# Side-chain swaps in a nanobody against an Asticcacaulis plasmid stabilization protein

The target is a plasmid stabilization system protein from Asticcacaulis.

Target sequence: MAEYLFEFTPVARREVIEASRWYASKNPRLGRRFNQQVTDVLADICRSPFRNAEVQSGLRRARLADFPYHLYYRLEDRTLYVAAVLHTRRNPSAWKKRE

Starting nanobody, numbered sequentially rather than by an antibody scheme: QLQLQESGPGLVKPSETLSLTCTVSGGDSPNDFYNSGWIRQPPGKGLEWIGHINQGKSTSYNPSLENRVTISVDTSKNQFSLKLSSVTAADTAVYYCARLVLNLDTYYFKYYRGQGTLVTVSS

Folding the sequences together gives this model.
């Protein structure tokens, strides 16, 4: 029984796909670990959507445990929107134009 | 559509171990990634997260329960389980199993929850 609607924005989806493929090109097992950690972070967010600090109004950031990536999301009503999945060295200010 | 069903005893004596199984049917594809877990709702109170486990069997538990909780998987039976030891009346609740699924072909993700099962801790 699904209770929530969850979406990646088109840009965030491309970012996850690109990162996943890059890690898989180094080692297929590493690509699978990346995908699992995206899923794990989403599960953590679903249990406590508001525990991660806002990085700007309405936008929150979570980090993958073993990968240098942040996942940025908004929760509006009962929908979780993943707005960006970026390497930690990238500045999130560039994604503000995506909204 | 993925379906989750809780099973196990509805009555558990104090100090004993509460044991529940979640059976997963339908829905899974070889391209899915998932994280599976348990939540509970004591009578008249809000939902409380218990813990979850991923496909690699890495676990994350509610710190307030972590010394009493074990979540495990049996992939051959498409099942995952909860054991909560040393129960008291405070552990009386409706227990739900849940699963978050990420499909890698569509990058659509869904959260599924079972219908819940009441477990009463009583003499």
């Amino acid at each position: 029984m699904a209770e929530y609607l969850f979406e990646f924005t088109p840009v965030a989806r491309r970012e996850v796909i690109e990162a996943s493929r890059w890690y898989a090109s180094k080692n297929p097992r590493l690509g699978r670990r990346f995908n699992q950690q995206v899923t794990d972070v989403l599960a953590d967010i679903c249990r406590s959507p508001f525990r991660n600090a806002e990085v700007q109004s309405g936008l929150r950031r979570a980090r993958l445990a073993d990968f240098p990536y942040h996942l940025y999301y908004r929760l509006e009503d009962r929908t979780l929107y993943v707005a960006a999945v970026l390497h930690t060295r990238r500045n999130p200010s560039a994604w503000k134009k995506r909204e | 559509q993925l379906q989750l069903q809780e099973s196990g005893p509805g009555l558990v004596k104090p100090s004993e171990t509460l044991s529940l199984t979640c059976t997963v049917s339908g829905g899974d594809s070889p391209n899915d990634f998932y994280n599976s877990g348990w939540i509970r709702q004591p009578p008249g109170k809000g939902l409380e997260w218990i813990g979850h486990i991923n496909q690699g069997k890495s676990t994350s538990y509610n710190p307030s329960l972590e010394n009493r909780v074990t979540i495990s998987v049996d992939t051959s039976k498409n099942q995952f389980s909860l054991k909560l030891s040393s129960v008291t009346a405070a552990d009386t609740a409706v227990y739900y199993c849940a699963r978050l699924v990420l499909n890698l072909d569509t990058y659509y993700f869904k959260y599924y929850r079972g219908q819940g099962t009441l477990v009463t801790v009583s003499s």

All structures and binding outcomes here are computed predictions, not experimental measurements.

## Serine in place of Tyr34

With serine in place of Tyr34 in CDR1, the nanobody is predicted to bind far more weakly, so the starting sequence remains the working design. Tyr34 makes a backbone hydrogen bond to target Gln36, while the variant cannot be placed reliably on the target. Serine has the same backbone, so the ring may matter for holding the loop in shape.

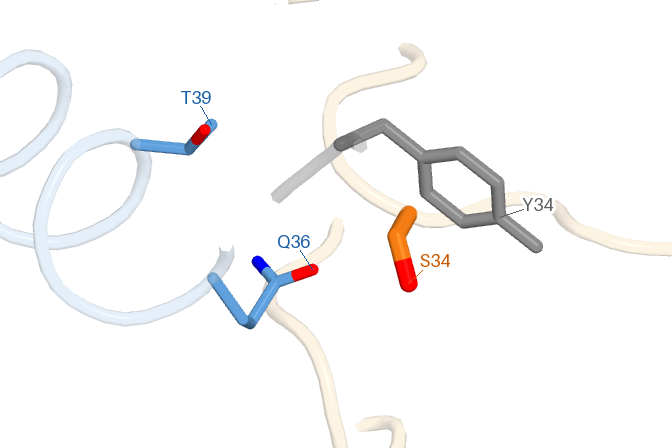
Serine (orange) in place of Tyr34 (gray), with target Gln36 and Thr39 in blue. Each close-up shows one of several predicted models, with close polar atoms joined by dashes; some don't hold up in repeat predictions, and the text doesn't count them.

## Arginine in place of Tyr108

Arginine in place of Tyr108 in CDR3 gives a variant predicted to bind more tightly, and it becomes the working design. Tyrosine rests against target Leu5, whereas arginine forms a salt bridge with target Glu7. Pairing opposite charges plausibly contributes to the gain.

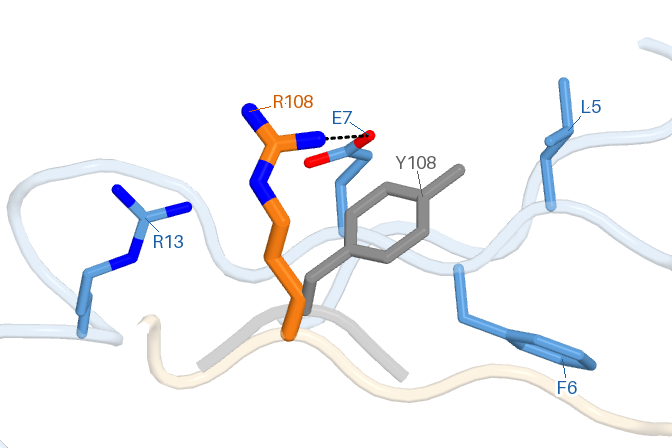
Arginine in place of Tyr108, with target Leu5, Phe6, Glu7 and Arg13.

## Glutamine in place of Arg108

Glutamine in place of Arg108 is far inferior by the score, and arginine stays. The shorter, neutral side chain loses the salt bridge to target Glu7 and finds no lasting partner. The nanobody also shifts, and its Phe33 and Leu102 come away from target Thr39, so the cost may extend beyond the charge pair.

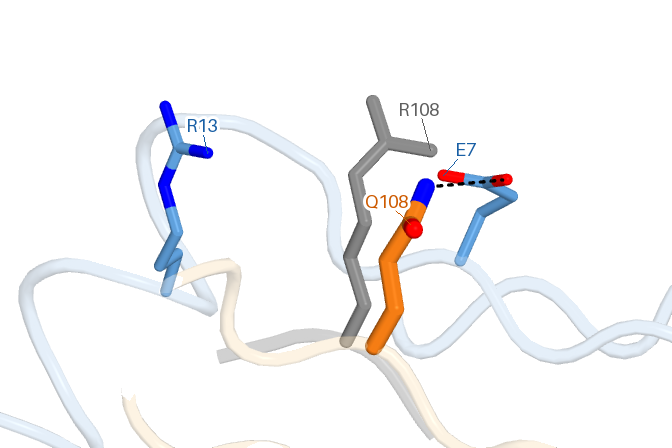
Glutamine in place of Arg108, with target Glu7 and Arg13.

## Methionine in place of Lys110

Putting methionine in place of Lys110 in CDR3 makes binding less likely, by the model. Lysine only grazes target Phe6, and methionine has no consistent contact. Binder His52 even gains packing against target Ala43 and a hydrogen bond to Asp44, so the contacts do not explain the decline.

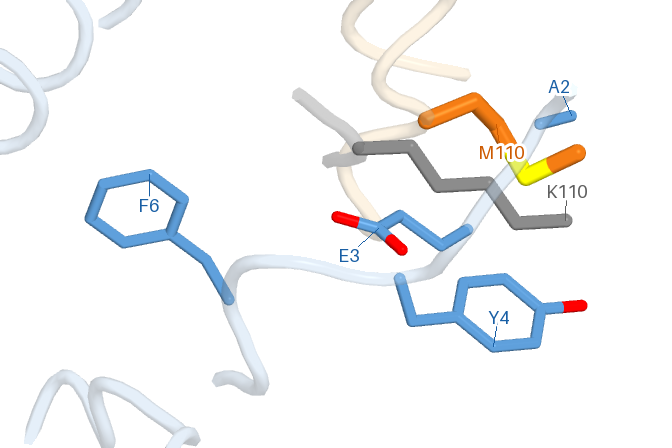
Methionine in place of Lys110, with target Ala2, Glu3, Tyr4 and Phe6.

## Valine in place of Tyr111

The variant with valine in place of Tyr111 in CDR3 is predicted to bind more weakly. In the working design, tyrosine lies against target Phe6 and Cys46. Valine keeps only Phe6, probably for lack of reach. Binder Phe33 and Leu102 also lose target Thr39, although binder His52 gains a hydrogen bond to target Asp44.

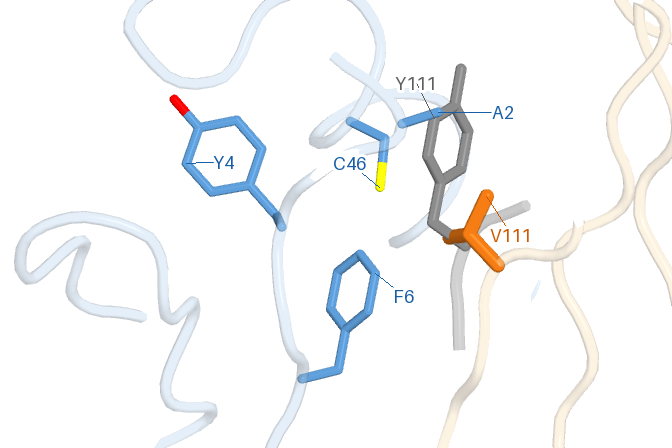
Valine in place of Tyr111, with target Ala2, Tyr4, Phe6 and Cys46.

## Phenylalanine in place of Tyr111

Phenylalanine in place of Tyr111 leaves the nanobody far less likely to bind, by the model. The ring keeps target Phe6 but trades Cys46 for Ala2, and the same Thr39 contacts disappear. New contacts from binder His52 and Leu100 do not compensate. Only a hydroxyl is removed, which suggests that it helps position the ring.

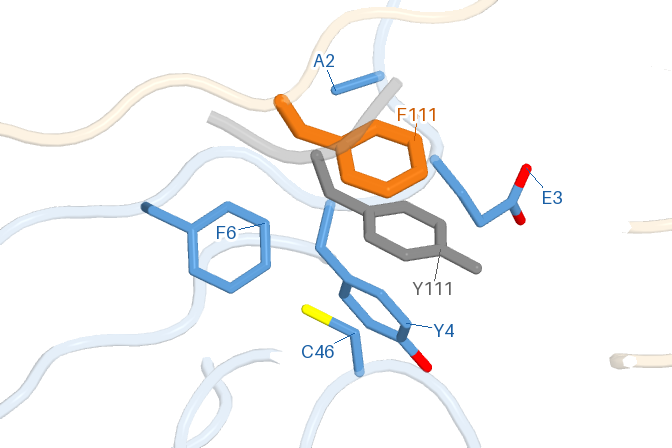
Phenylalanine in place of Tyr111, with target Ala2, Phe6 and Cys46.

## Leucine in place of Tyr111

By the score, leucine in place of Tyr111 is inferior. It gives up target Phe6 and Cys46 and merely brushes Glu3 and Tyr4. Binder His52 and Leu100 gain contacts, but Phe33 and Leu102 again leave target Thr39, and binder Leu104 leaves target Asn35. Hydrophobicity alone seems insufficient here.

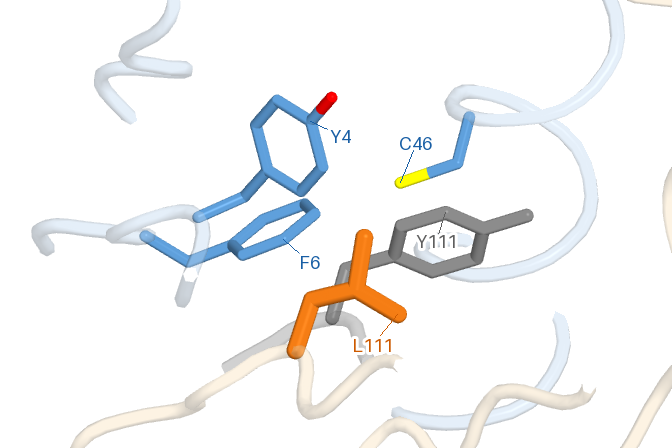
Leucine in place of Tyr111, with target Tyr4, Phe6 and Cys46.

## Tryptophan in place of Tyr111

With tryptophan in place of Tyr111, predicted binding is weaker, so tyrosine stays. The larger ring settles on target Glu3 instead of Phe6 and Cys46. All four replacements lose target Cys46 and loosen the packing on Thr39, despite gains at binder His52. That is a plausible shared cause, though it does not explain why phenylalanine fares worst.

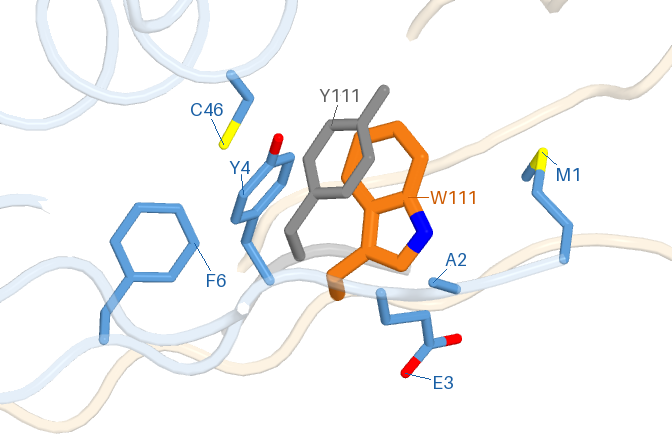
Tryptophan in place of Tyr111, with target Met1, Glu3, Phe6 and Cys46.

## Tryptophan in place of Arg108

Tryptophan in place of Arg108 is about level by the score, and the working design keeps arginine. The salt bridge to target Glu7 vanishes with no stable contact to replace it, so that bridge is apparently dispensable. Unlike glutamine, tryptophan leaves the rest of the interface in place, but the contacts do not show why it does better than tyrosine.

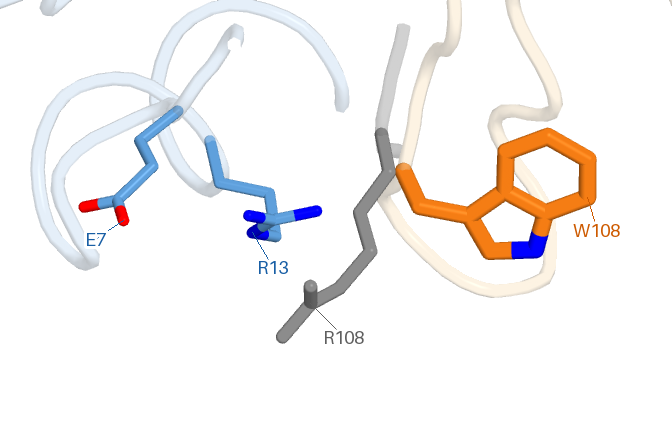
Tryptophan in place of Arg108, with target Glu7 and Arg13.

## Tyrosine in place of Leu102

Tyrosine in place of Leu102 in CDR3 yields a variant predicted to bind more weakly. Leucine touches target Phe8 and Thr39, while tyrosine keeps Thr39 and exchanges Phe8 for target Asn35. Binder His52 picks up target Asp44, but binder Tyr107 loses target Val16. In this setting the ring may cost useful hydrophobic packing.

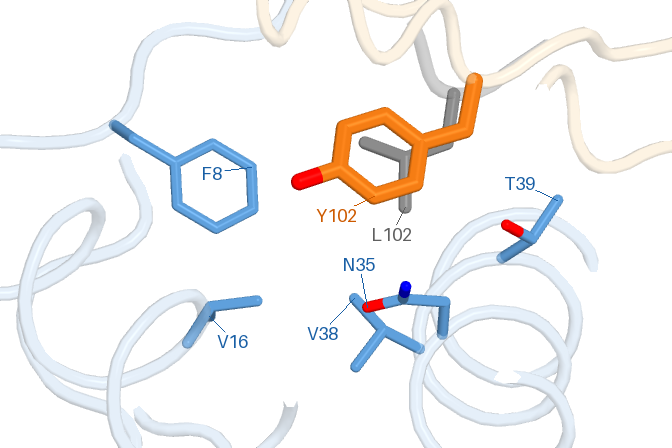
Tyrosine in place of Leu102, with target Phe8, Val16, Asn35 and Thr39.

## Lysine in place of His52

With lysine in place of His52 in CDR2, the model finds binding about equally likely, and histidine stays. Histidine only skims target Asp44 and Arg47, whereas lysine lies against Ala43 and forms a salt bridge with Asp44. The cost of desolvating and ordering a flexible, charged side chain may cancel the benefit.

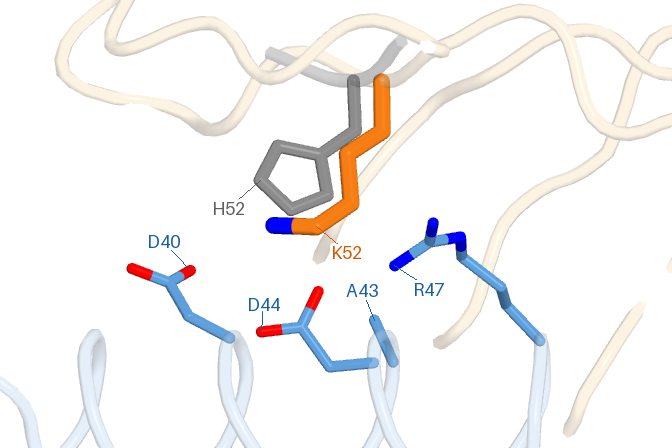
Lysine in place of His52, with target Asp40, Ala43, Asp44 and Arg47.

## Valine in place of Phe109

Valine in place of Phe109 in CDR3 is superior by the score and joins the working design. Phenylalanine contacts target Phe6, Glu7, Phe8, Leu42 and Val82, of which valine retains just Phe6. However, binder Leu100 now reaches target Phe6, and binder Tyr111 reaches target Glu3. The smaller side chain may let its neighbors settle more comfortably.

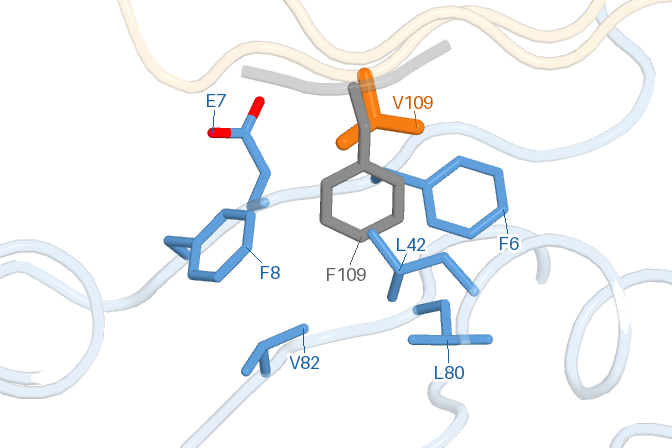
Valine in place of Phe109, with target Phe6, Glu7, Phe8, Leu42 and Val82.

## Methionine in place of Leu100

The variant carrying methionine in place of Leu100 in CDR3 is less likely to bind, by the model. Both side chains touch target Phe6 and Ala43, but methionine trades Leu42 for Cys46. Branched leucine probably fits this hydrophobic patch between strand and helix better than a flexible, linear chain.

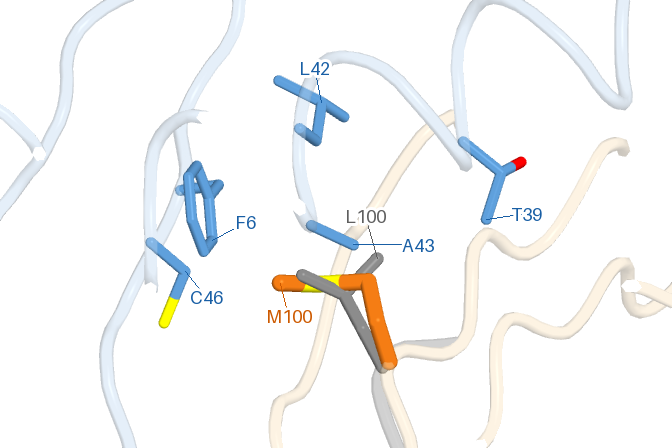
Methionine in place of Leu100, with target Phe6, Leu42, Ala43 and Cys46.

## Isoleucine in place of Phe33

With isoleucine in place of Phe33 in CDR1, the nanobody is predicted to bind more tightly, and the swap is carried forward. Isoleucine keeps the contacts with target Asn35, Gln36 and Thr39 and drops Arg32. A compact side chain may sit better on this helix, though no new contact accounts for the gain.

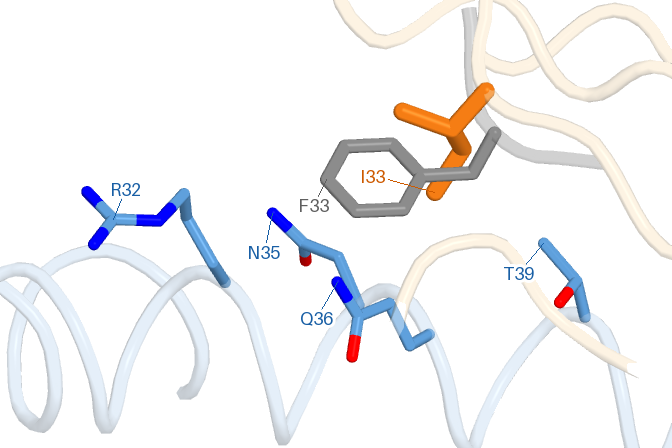
Isoleucine in place of Phe33, with target Arg32, Asn35, Gln36 and Thr39.

## Threonine in place of Gly56

Threonine in place of Gly56 in CDR2 leaves predicted binding essentially unchanged and is not kept. Glycine scarcely reaches target Gln36, and threonine makes no persistent contact, as might be expected at the rim of an interface. Binder His52 gains packing against target Ala43 and Asp44 without evident benefit.

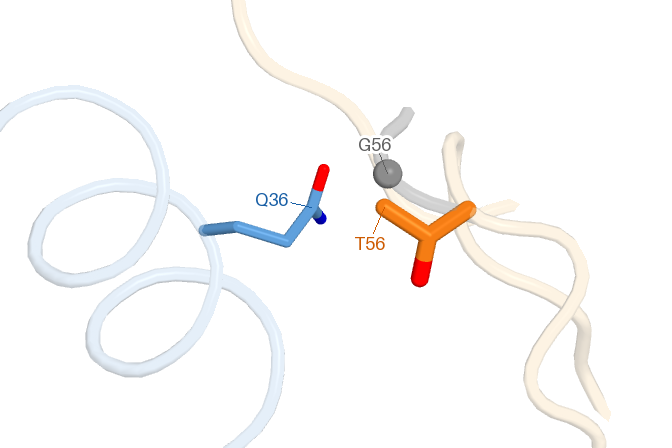
Threonine in place of Gly56, with target Gln36.

## Glutamine in place of binder Asn35

Glutamine in place of the binder's Asn35 in CDR1 is far inferior by the score. The hydrogen bond to target Asp40 survives, but contact with Ala43 goes, and binder Asn54 no longer packs against target Asp40. The extra methylene seems to disturb a closely fitted polar cluster.

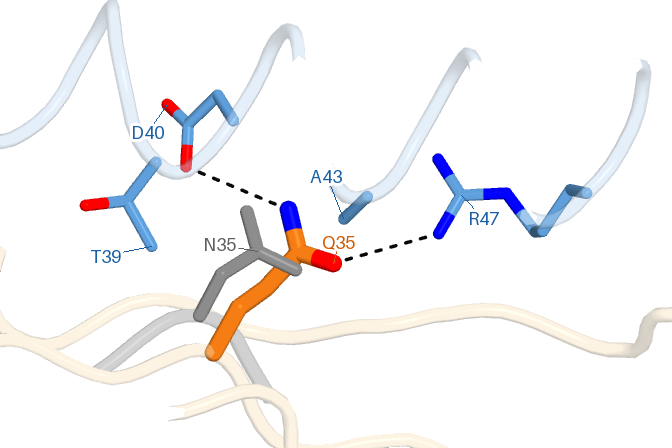
Glutamine in place of binder Asn35, with target Thr39, Asp40, Ala43 and Arg47.

## Tyrosine in place of Leu102, revisited

Tyrosine in place of Leu102, now alongside binder Ile33 and Val109, is predicted to bind about as tightly as the working design, so leucine stays. Here leucine touches only target Thr39, and tyrosine adds Phe8 and Val38. Binder Tyr107, however, loses target Val16 and its hydrogen bond to target Asn35. The swap now gains target Phe8 where it earlier lost it, which may be why the penalty disappears.

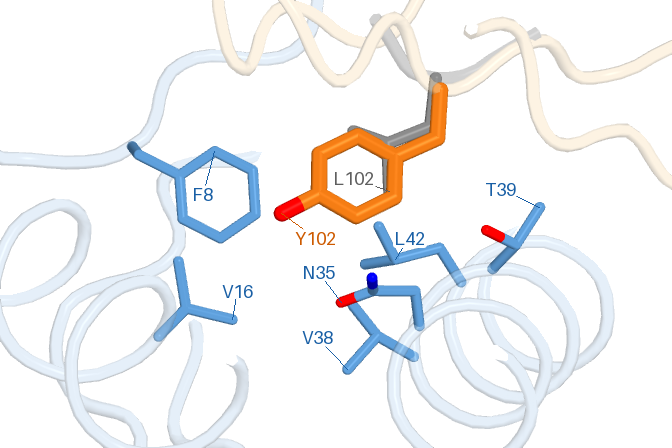
Tyrosine in place of Leu102, with target Phe8, Val16, Asn35, Val38 and Thr39.

## What this target wants from a binder

The best design overall combines Ile33, Arg108 and Val109. It is far superior to the starting nanobody by the score, and its interface is modeled with confidence.

Final sequence: QLQLQESGPGLVKPSETLSLTCTVSGGDSPNDIYNSGWIRQPPGKGLEWIGHINQGKSTSYNPSLENRVTISVDTSKNQFSLKLSSVTAADTAVYYCARLVLNLDTYRVKYYRGQGTLVTVSS

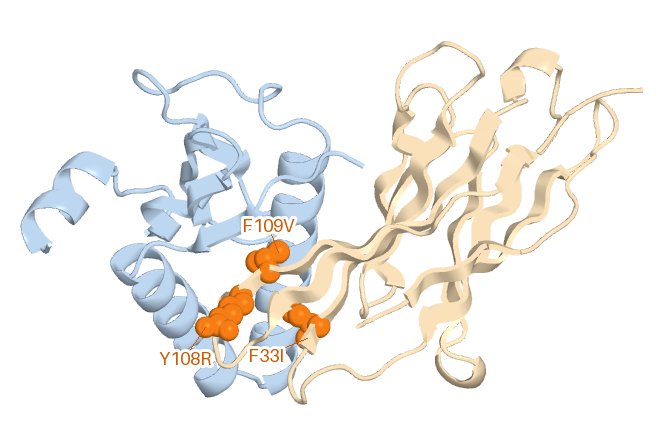
The final complex, with the target pale blue, the binder pale orange and the side chains that differ from the start as orange spheres.

The predictions favor branched hydrophobic side chains at the center of the interface. Binder Leu100 and Val109 cover target Phe6 and Leu42 in the final model, while binder Ile33, Leu102 and Leu104 line the target helix around Asn35 and Thr39. Phenylalanine does less well at binder positions 33 and 109, as does methionine at 100.

Around that center, the model favors a short amide at binder position 35, which joins binder Asn54 in hydrogen bonding to target Asp40. It prefers tyrosine at 111, against target Met1 and Cys46, to every alternative tried. At binder position 108 it favors arginine, with tryptophan comparable. Binder Tyr107 on target Arg13, Val16 and Ile17, and binder Trp49 on target Arg47, extend the interface, though no variant tests them.

By these predictions, the swaps most worth avoiding in the binder are serine at 34, glutamine at 35 or 108, and phenylalanine at 111. Lys110 is also preferable to methionine despite its slight contact, while positions 52 and 56 tolerate the swaps tried without gaining from them.